The target was the MD-2-related lipid-recognition domain-containing protein from Entelegynae.

Target sequence: MIPTTSFLFLVVAAFSLAEAKKIEVLPCINNGGDVISVHVEPCDKEPCEIPKGTSAVISVKCISNVDAQKLRLSVWADLAGVELPYPGMKRDACKGKNITCPITKGQEINYVQNFEVRKFFPNVETKARFNLKTNDNQDKVVCCFRAPVKVVSAPDVKK

Starting minibinder: DEELNKVFPEMFDIAIEALKKGKVSKKNAKKLFEALIRIGMGVDAGKEIKQKKFEELGEAAKKVLDPKEAERLMKKLRRLLFN

Computed backbone of the complex, before any changes:
């Protein structure tokens, strides 16, 4: 007897193949630290296209040239010729970003940031500047880079 | 969140200063104004902070844009914010 098992089940389960892509980044002016790698998920091609209403995860590996008790992250983007701080993310980098504070000079830092693009954001192709700094009286750059990015309309918005 | 509330006003303050200094073309000023209002409407910040920054942005934008157009946009925004 040959079992007629199951060849009719369709694996329509979404293979959410969210693949991280190592991207090429641009330096900040002065004191960028040693940026080892930057990965973005999802990203099929550079500049990474991020649909409105979705998120991307940014993973950054760098080496600090300073000691610091506390850290802050700020993100800046060009909008109509003016560089503006990106709203809606926590600036305290010692919480929720995979960084254990304090840090010491020479330490490898591996931080993660969820980058949510809201539906109401404008379409834009810009460079996002990720600036990790000490959050104390030193006010020194730990790790800084600029990532090209393109905010796009969602491909299929059904009502 | 206290950090979110700090970044939102800072974003508007920087744009307001750029408008006041005449560093923004008329075309870009319209884009900047409309984009910031869209962002501010969607950001989860207190109504009082949003209203204050929208009014300040509107006043700065009047120096570059047609004042009547800027005022009409501000009136529409006030209706949306209050209901």
């Amino acid at each position: 007897m040959i079992p007629t098992t199951s060849f009719l089940f369709l694996v329509v389960a979404a293979f959410s193949l969210a693949e991280a892509k190592k991207i090429e980044v641009l330096p900040c002016i002065n004191n960028g630290g040693d940026v080892i790698s930057v990965h973005v998920e999802p990203c099929d091609k550079e500049p990474c296209e991020i649909p409105k209403g979705t998120s991307a995860v940014i993973s950054v590996k760098c080496i600090s040239n300073v000691d610091a008790q506390k850290l802050r992250l700020s993100v800046w983007a060009d909008l109509a010729g003016v560089e503006l701080p990106y709203p809606g993310m926590k600036r305290d980098a010692c919480k929720g970003k995979n960084i254990t504070c304090p840090i010491t000079k020479g330490q490898e830092i591996n931080y993660v940031q969820n980058f949510e693009v809201r539906k109401f954001f404008p379409n834009v192709e810009t460079k996002a500047r990720f600036n990790l700094k000490t959050n104390d009286n030193q006010d020194k750059v730990v790790c800084c880079f600029r990532a090209p990015v393109k905010v796009v309309s969602a491909p299929d918005v059904k009502k | 969140d206290e950090e979110l509330n700090k970044v939102f006003p800072e974003m508007f303050d920087i744009a307001i200063e750029a408008l006041k200094k005449g560093k923004v073309s008329k075309k870009n000023a319209k884009k900047l104004f409309e984009a910031l209002i869209r962002i501010g409407m969607g950001v989860d910040a207190g109504k009082e902070i949003k209203q204050k920054k929208f009014e300040e942005l509107g006043e700065a934008a009047k120096k570059v844009l047609d004042p009547k157009e800027a005022e009409r946009l501000m009136k529409k925004l006030r209706r949306l914010l209050f209901n």

All structures and binding outcomes here were predicted by computer, and none was measured.

## Mutant 1: positions 7 and 38

The binder replacements V7->A/R38->K were predicted to weaken binding. In helix 1, V7 had rested on target P85 and P87, whereas the shorter alanine reached only P87. In helix 2, K38 met target P122 and escaped arginine's like-charge approach to target K52, but gave up a hydrogen bond to the target's F120 backbone. Either loss may have mattered, and the starting design remained the current lead.

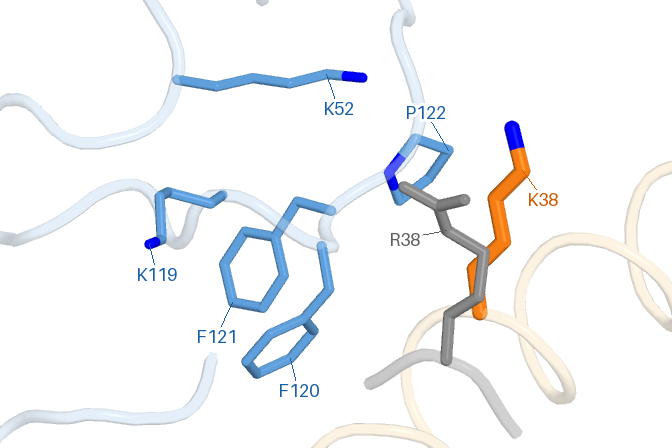
R38->K near target K52, F120 and P122, with the old side chain gray, the new one orange and target residues blue. Each close-up shows one of several predicted models, with close polar atoms joined by dashes; a bond that most other predictions lack is treated as absent in the text.

## Mutant 2: positions 28 and 35

N28->L/A35->M was computed to be strongly unfavorable. Both helix 2 side chains extended their reach, L28 adding target L79 and M35 adding target L84. However, binder L32 lost target L79, and binder I39 lost target P122. The new residues may have gained their contacts by crowding out their neighbors.

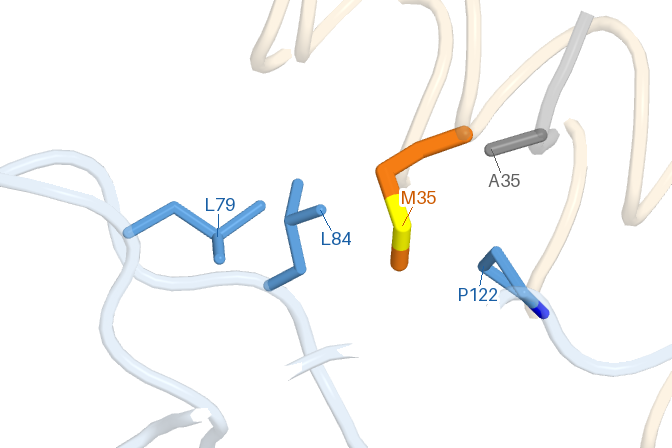
A35->M beside target L79, L84 and P122.

## Mutant 3: positions 10, 18 and 39

E10->G/A18->S/I39->S was expected to reduce affinity sharply. Binder E10 had formed a salt bridge with target R91, while A18 and I39 had covered target V82 and P122, respectively. The mutant could not be placed reliably on the target. Removing a charge pair, putting flexible glycine in a helix and making nonpolar contacts polar could each have contributed.

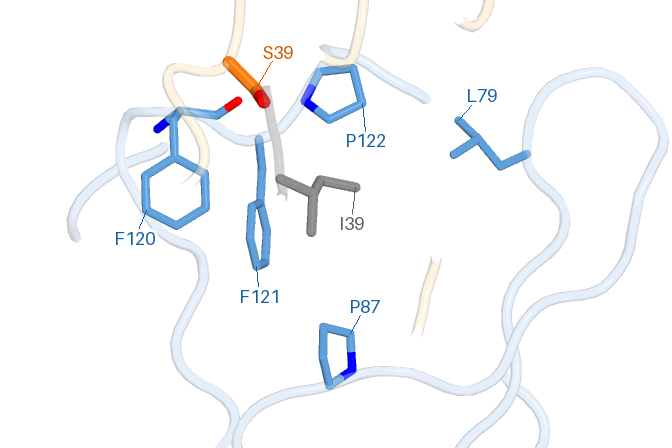
I39->S, overlaid on the earlier pose, near target L79, F121 and P122.

## Mutant 4: positions 3, 32 and 38

E3->G/L32->I/R38->S was predicted to be neutral and was not kept. Binder E3 had only grazed the target, as did glycine. Position 32 traded target L79 for A80 and V82, and S38 preserved the hydrogen bond to the target's F120 backbone without bringing a positive charge near K52. Arginine thus seemed dispensable, although gains and losses may have canceled.

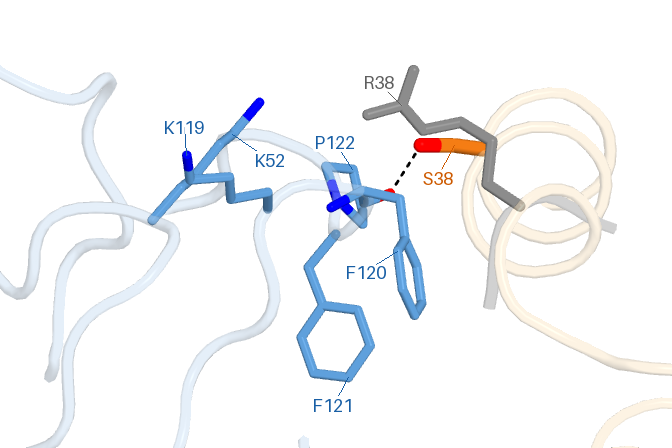
R38->S near target K52 and F120.

## Mutant 5: positions 31 and 38

K31->I/R38->K was predicted to strengthen binding. Binder K31 had merely brushed target A80, whereas isoleucine packed against it, a suitable match for alanine's methyl group. K38 lost both the hydrogen bond to target F120 and the close approach to target K52, and binder E3 gained target G88. Since R38->K also occurred in unfavorable mutant 1, I31 was the likelier contributor, though neither was tested alone. This mutant became the current lead.

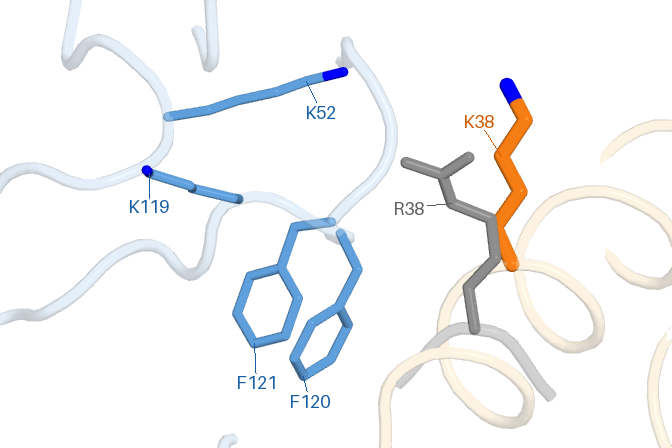
R38->K near target K52, K119 and F120.

## Mutant 6: positions 1, 15 and 18

D1->E/A15->G/A18->I was expected to hurt binding severely. Despite retaining the charge, binder E1 did not maintain D1's salt bridge with target R118. I18 still met target V82, but binder L4 and L32 lost target F120 and L79, respectively. Glycine may also have loosened helix 1, and the bulkier isoleucine may have fitted poorly where alanine had sufficed.

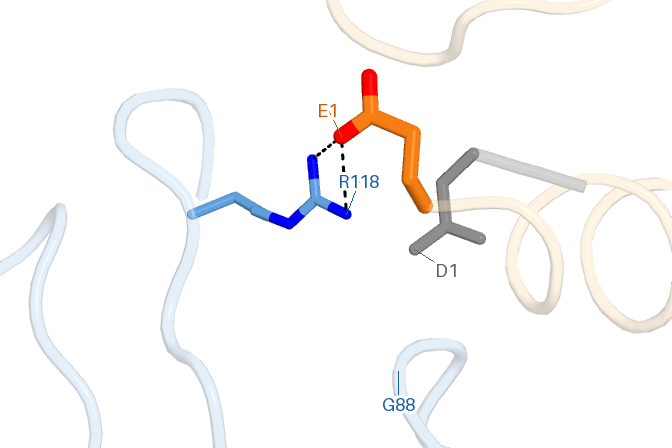
D1->E near target G88 and R118.

## Mutant 7: positions 28 and 35

For N28->L/A35->W, the predicted effect was highly deleterious. In the current lead, N28 hydrogen-bonded to the backbone of target A80, which a leucine side chain cannot do. W35 reached target L84 and V124 but left L79, while binder I31 and L32 lost their packing. As in mutant 2, extra bulk may have unseated this stretch of helix 2.

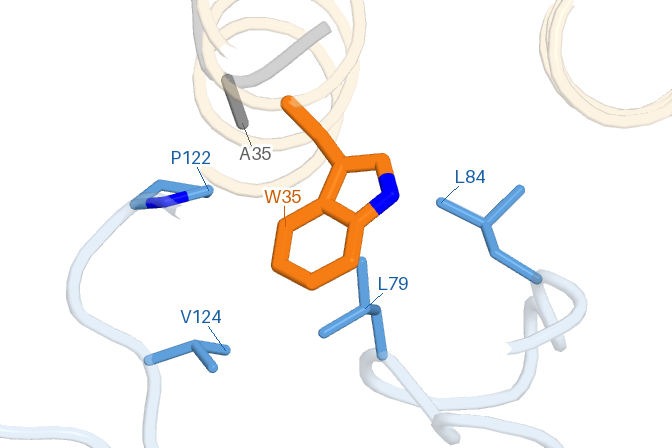
A35->W among target L79, L84, P122 and V124.

## Mutant 8: positions 14 and 39

I14->K/I39->M was predicted to weaken binding greatly. Binder I14 had spanned W76, L84 and P85 on the target's strands, and lysine retained only W76. M39 shifted from target P122 to F120, and binder K38 came near the like charge of target K52. Placing a charged residue on a hydrophobic patch probably accounted for part of the cost.

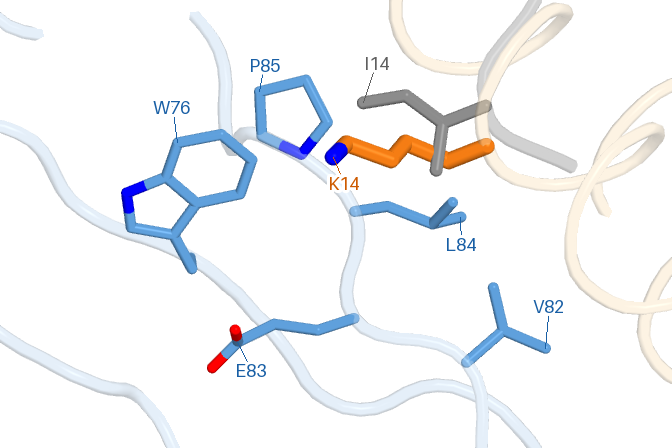
I14->K against target W76, L84 and P85.

## Mutant 9: positions 14 and 35

The pair I14->L/A35->L was computed to be very unfavorable. Binder L14 kept target L84 but lost W76 and P85. L35 touched the same target residues as alanine, L79 and P122, while binder L32 again parted from L79. Both replacements were nonpolar, suggesting that this surface discriminated by branching and size as well as hydrophobicity.

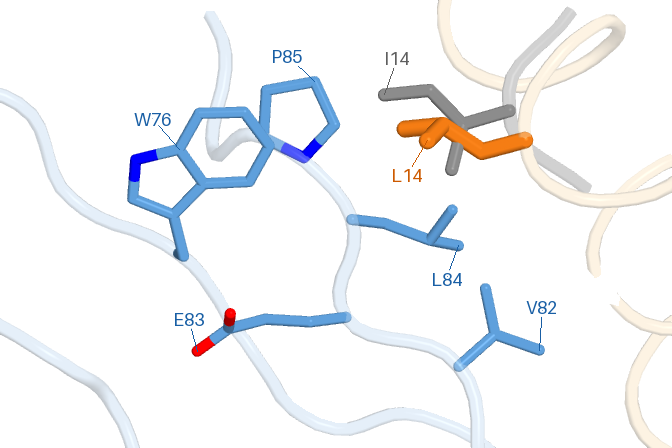
I14->L against target W76, L84 and P85.

## Mutant 10: positions 43, 66 and 76

V43->F/D66->E/K76->R was expected to enhance affinity. In a binder loop, V43 had scarcely reached target F120, whereas phenylalanine lay against target P87, G88, F120 and F121, surroundings well suited to an aromatic ring. Binder E3 gained a salt bridge to target R91 as D1 lost its bridge to target R118. Binder positions 66 and 76 made no lasting target contact, so F43 was the most plausible cause, though it was not isolated. All three replacements passed into the current lead.

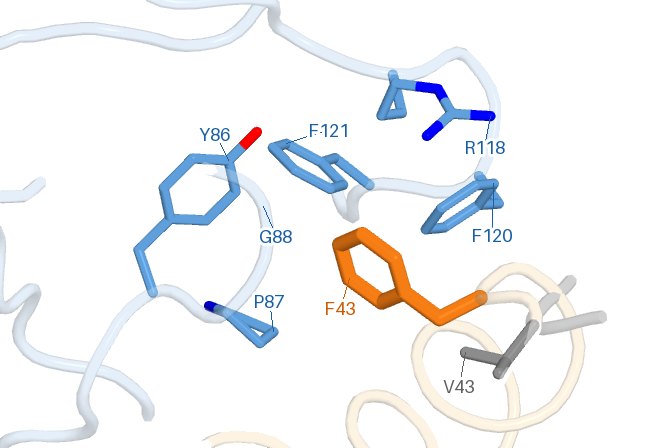
V43->F among target P87, G88, F120 and F121.

## Mutant 11: positions 37, 45 and 55

I37->R/A45->I/E55->D left predicted binding essentially unchanged. These binder positions, in helix 2, a loop and helix 3, had no persistent contact with the target before or after, which probably explained their tolerance. The current lead was retained.

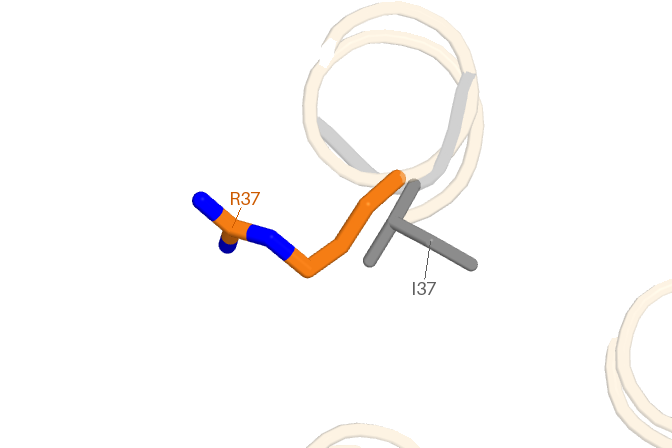
I37->R, with no target residue near enough to show.

## Mutant 12: positions 4, 32 and 43

L4->K/L32->F/F43->Y was predicted to be deleterious. Binder Y43 gained a hydrogen bond to the backbone of target G88 but lost F120 and F121, and K4 moved from target P87 to M89. The larger F32 spread over target L79, A80, V82 and L84, while binder N28 lost its hydrogen bond to A80 and I31 its packing there. The added contacts apparently did not repay those surrendered.

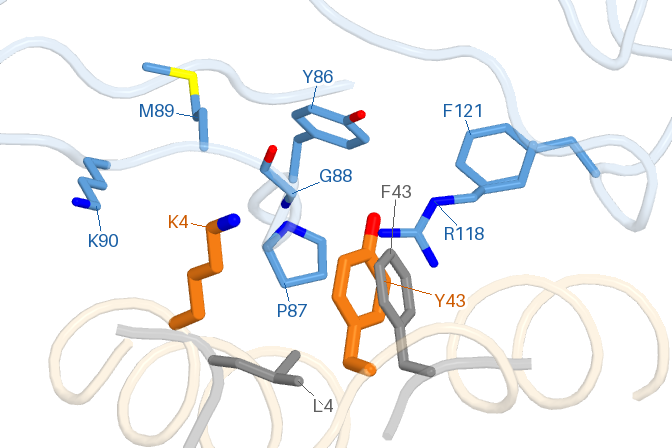
F43->Y and L4->K near target P87, G88, M89 and F121.

## Mutant 13: positions 55 and 70

With E55->D/A70->L, affinity was expected to fall. Neither binder position engaged the target, yet binder L32 lost target L79, and A35 and I39 lost target P122. E55->D had been tolerated in mutant 11, hinting at an indirect effect of L70 in helix 4, but direct contacts did not explain the result.

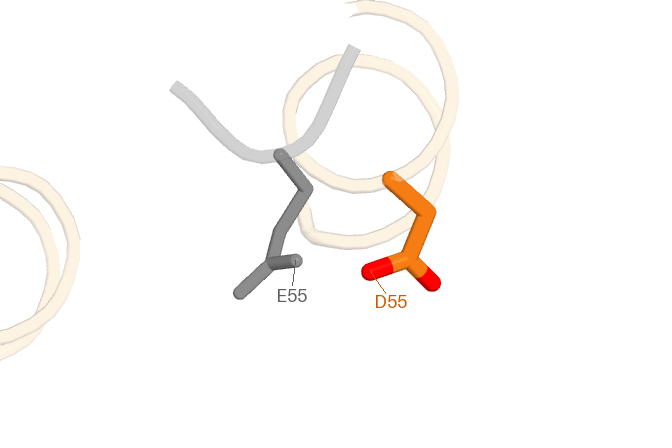
E55->D, with the old binder overlaid on the new pose and no target residue near enough to show.

## Mutant 14: positions 18, 28 and 36

A18->I/N28->V/L36->M was computed to be strongly unfavorable. Binder A18, N28 and L36 had engaged target V82, A80 and L84, respectively. The mutant adopted a different pose, in which I18 and V28 had no stable partners and M36 only skimmed target F120. Added bulk at 18 or the loss of the N28 hydrogen bond may have disfavored the earlier arrangement.

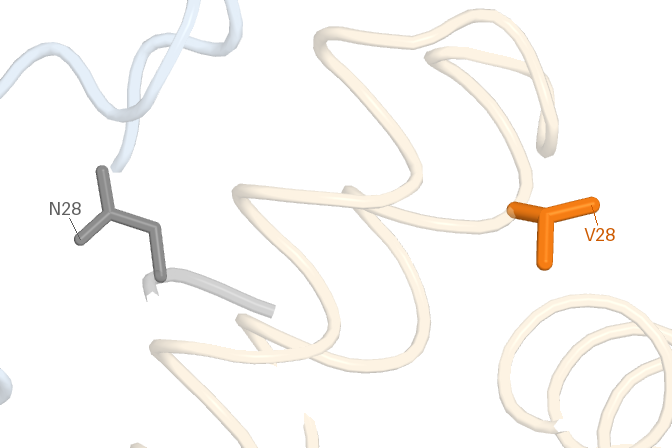
N28->V, with the old binder overlaid on the new pose and no target residue within drawing range.

## Mutant 15: positions 11 and 18

M11->L/A18->N was expected to hurt binding greatly. Flexible M11 had lain across target L84, P85 and P87, and the branched leucine missed L84. N18 still met target V82, but offered a polar amide to a hydrocarbon side chain. Binder E3 also lost its salt bridge to target R91, and F43 lost target F121, suggesting a disturbance beyond the replaced sites.

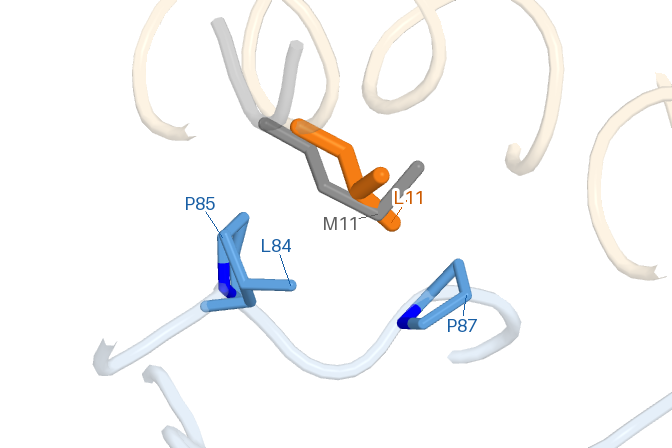
M11->L beside target L84, P85 and P87.

## What the predictions favored

The best design overall was mutant 10, which carried K31->I/R38->K/V43->F/D66->E/K76->R relative to the start.

Final sequence: DEELNKVFPEMFDIAIEALKKGKVSKKNAKILFEALIKIGMGFDAGKEIKQKKFEELGEAAKKVLEPKEAERLMKRLRRLLFN

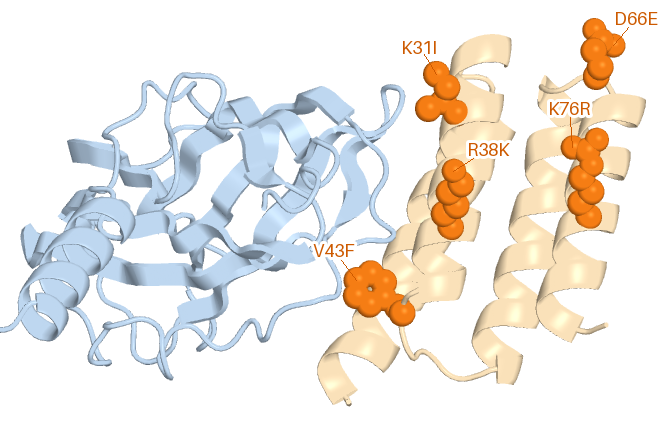
The final complex, with the target pale blue, the binder pale orange and side chains that differ from the start as orange spheres.

The predictions favored a closely fitted, mostly nonpolar binding face. On helix 1, V7, M11 and I14 covered the target patch formed by W76, L84, P85 and P87, and even mutants with leucine at 11 or 14 fared poorly. On helix 2, aliphatic I31, L32, L36 and I39 met target A80, L79, L84 and P122, respectively. The predicted gains accompanied hydrophobic side chains at sites of marginal contact: isoleucine at 31, and phenylalanine at 43 against target F120 and F121. Polar contacts came from the binder's N28 amide, bonded to the target's A80 backbone, and from acidic E3, paired with target R91.

Alanine was preferred at binder positions 18 and 35, where every mutant with a larger residue was predicted to bind far more weakly. The predictions also argued against nonpolar replacements for N28, a charge at 14 and glycine in the middle of helix 1. Because replacements always came in groups, these preferences remained inferences, but together they favored filling open space without displacing neighbors that already fitted.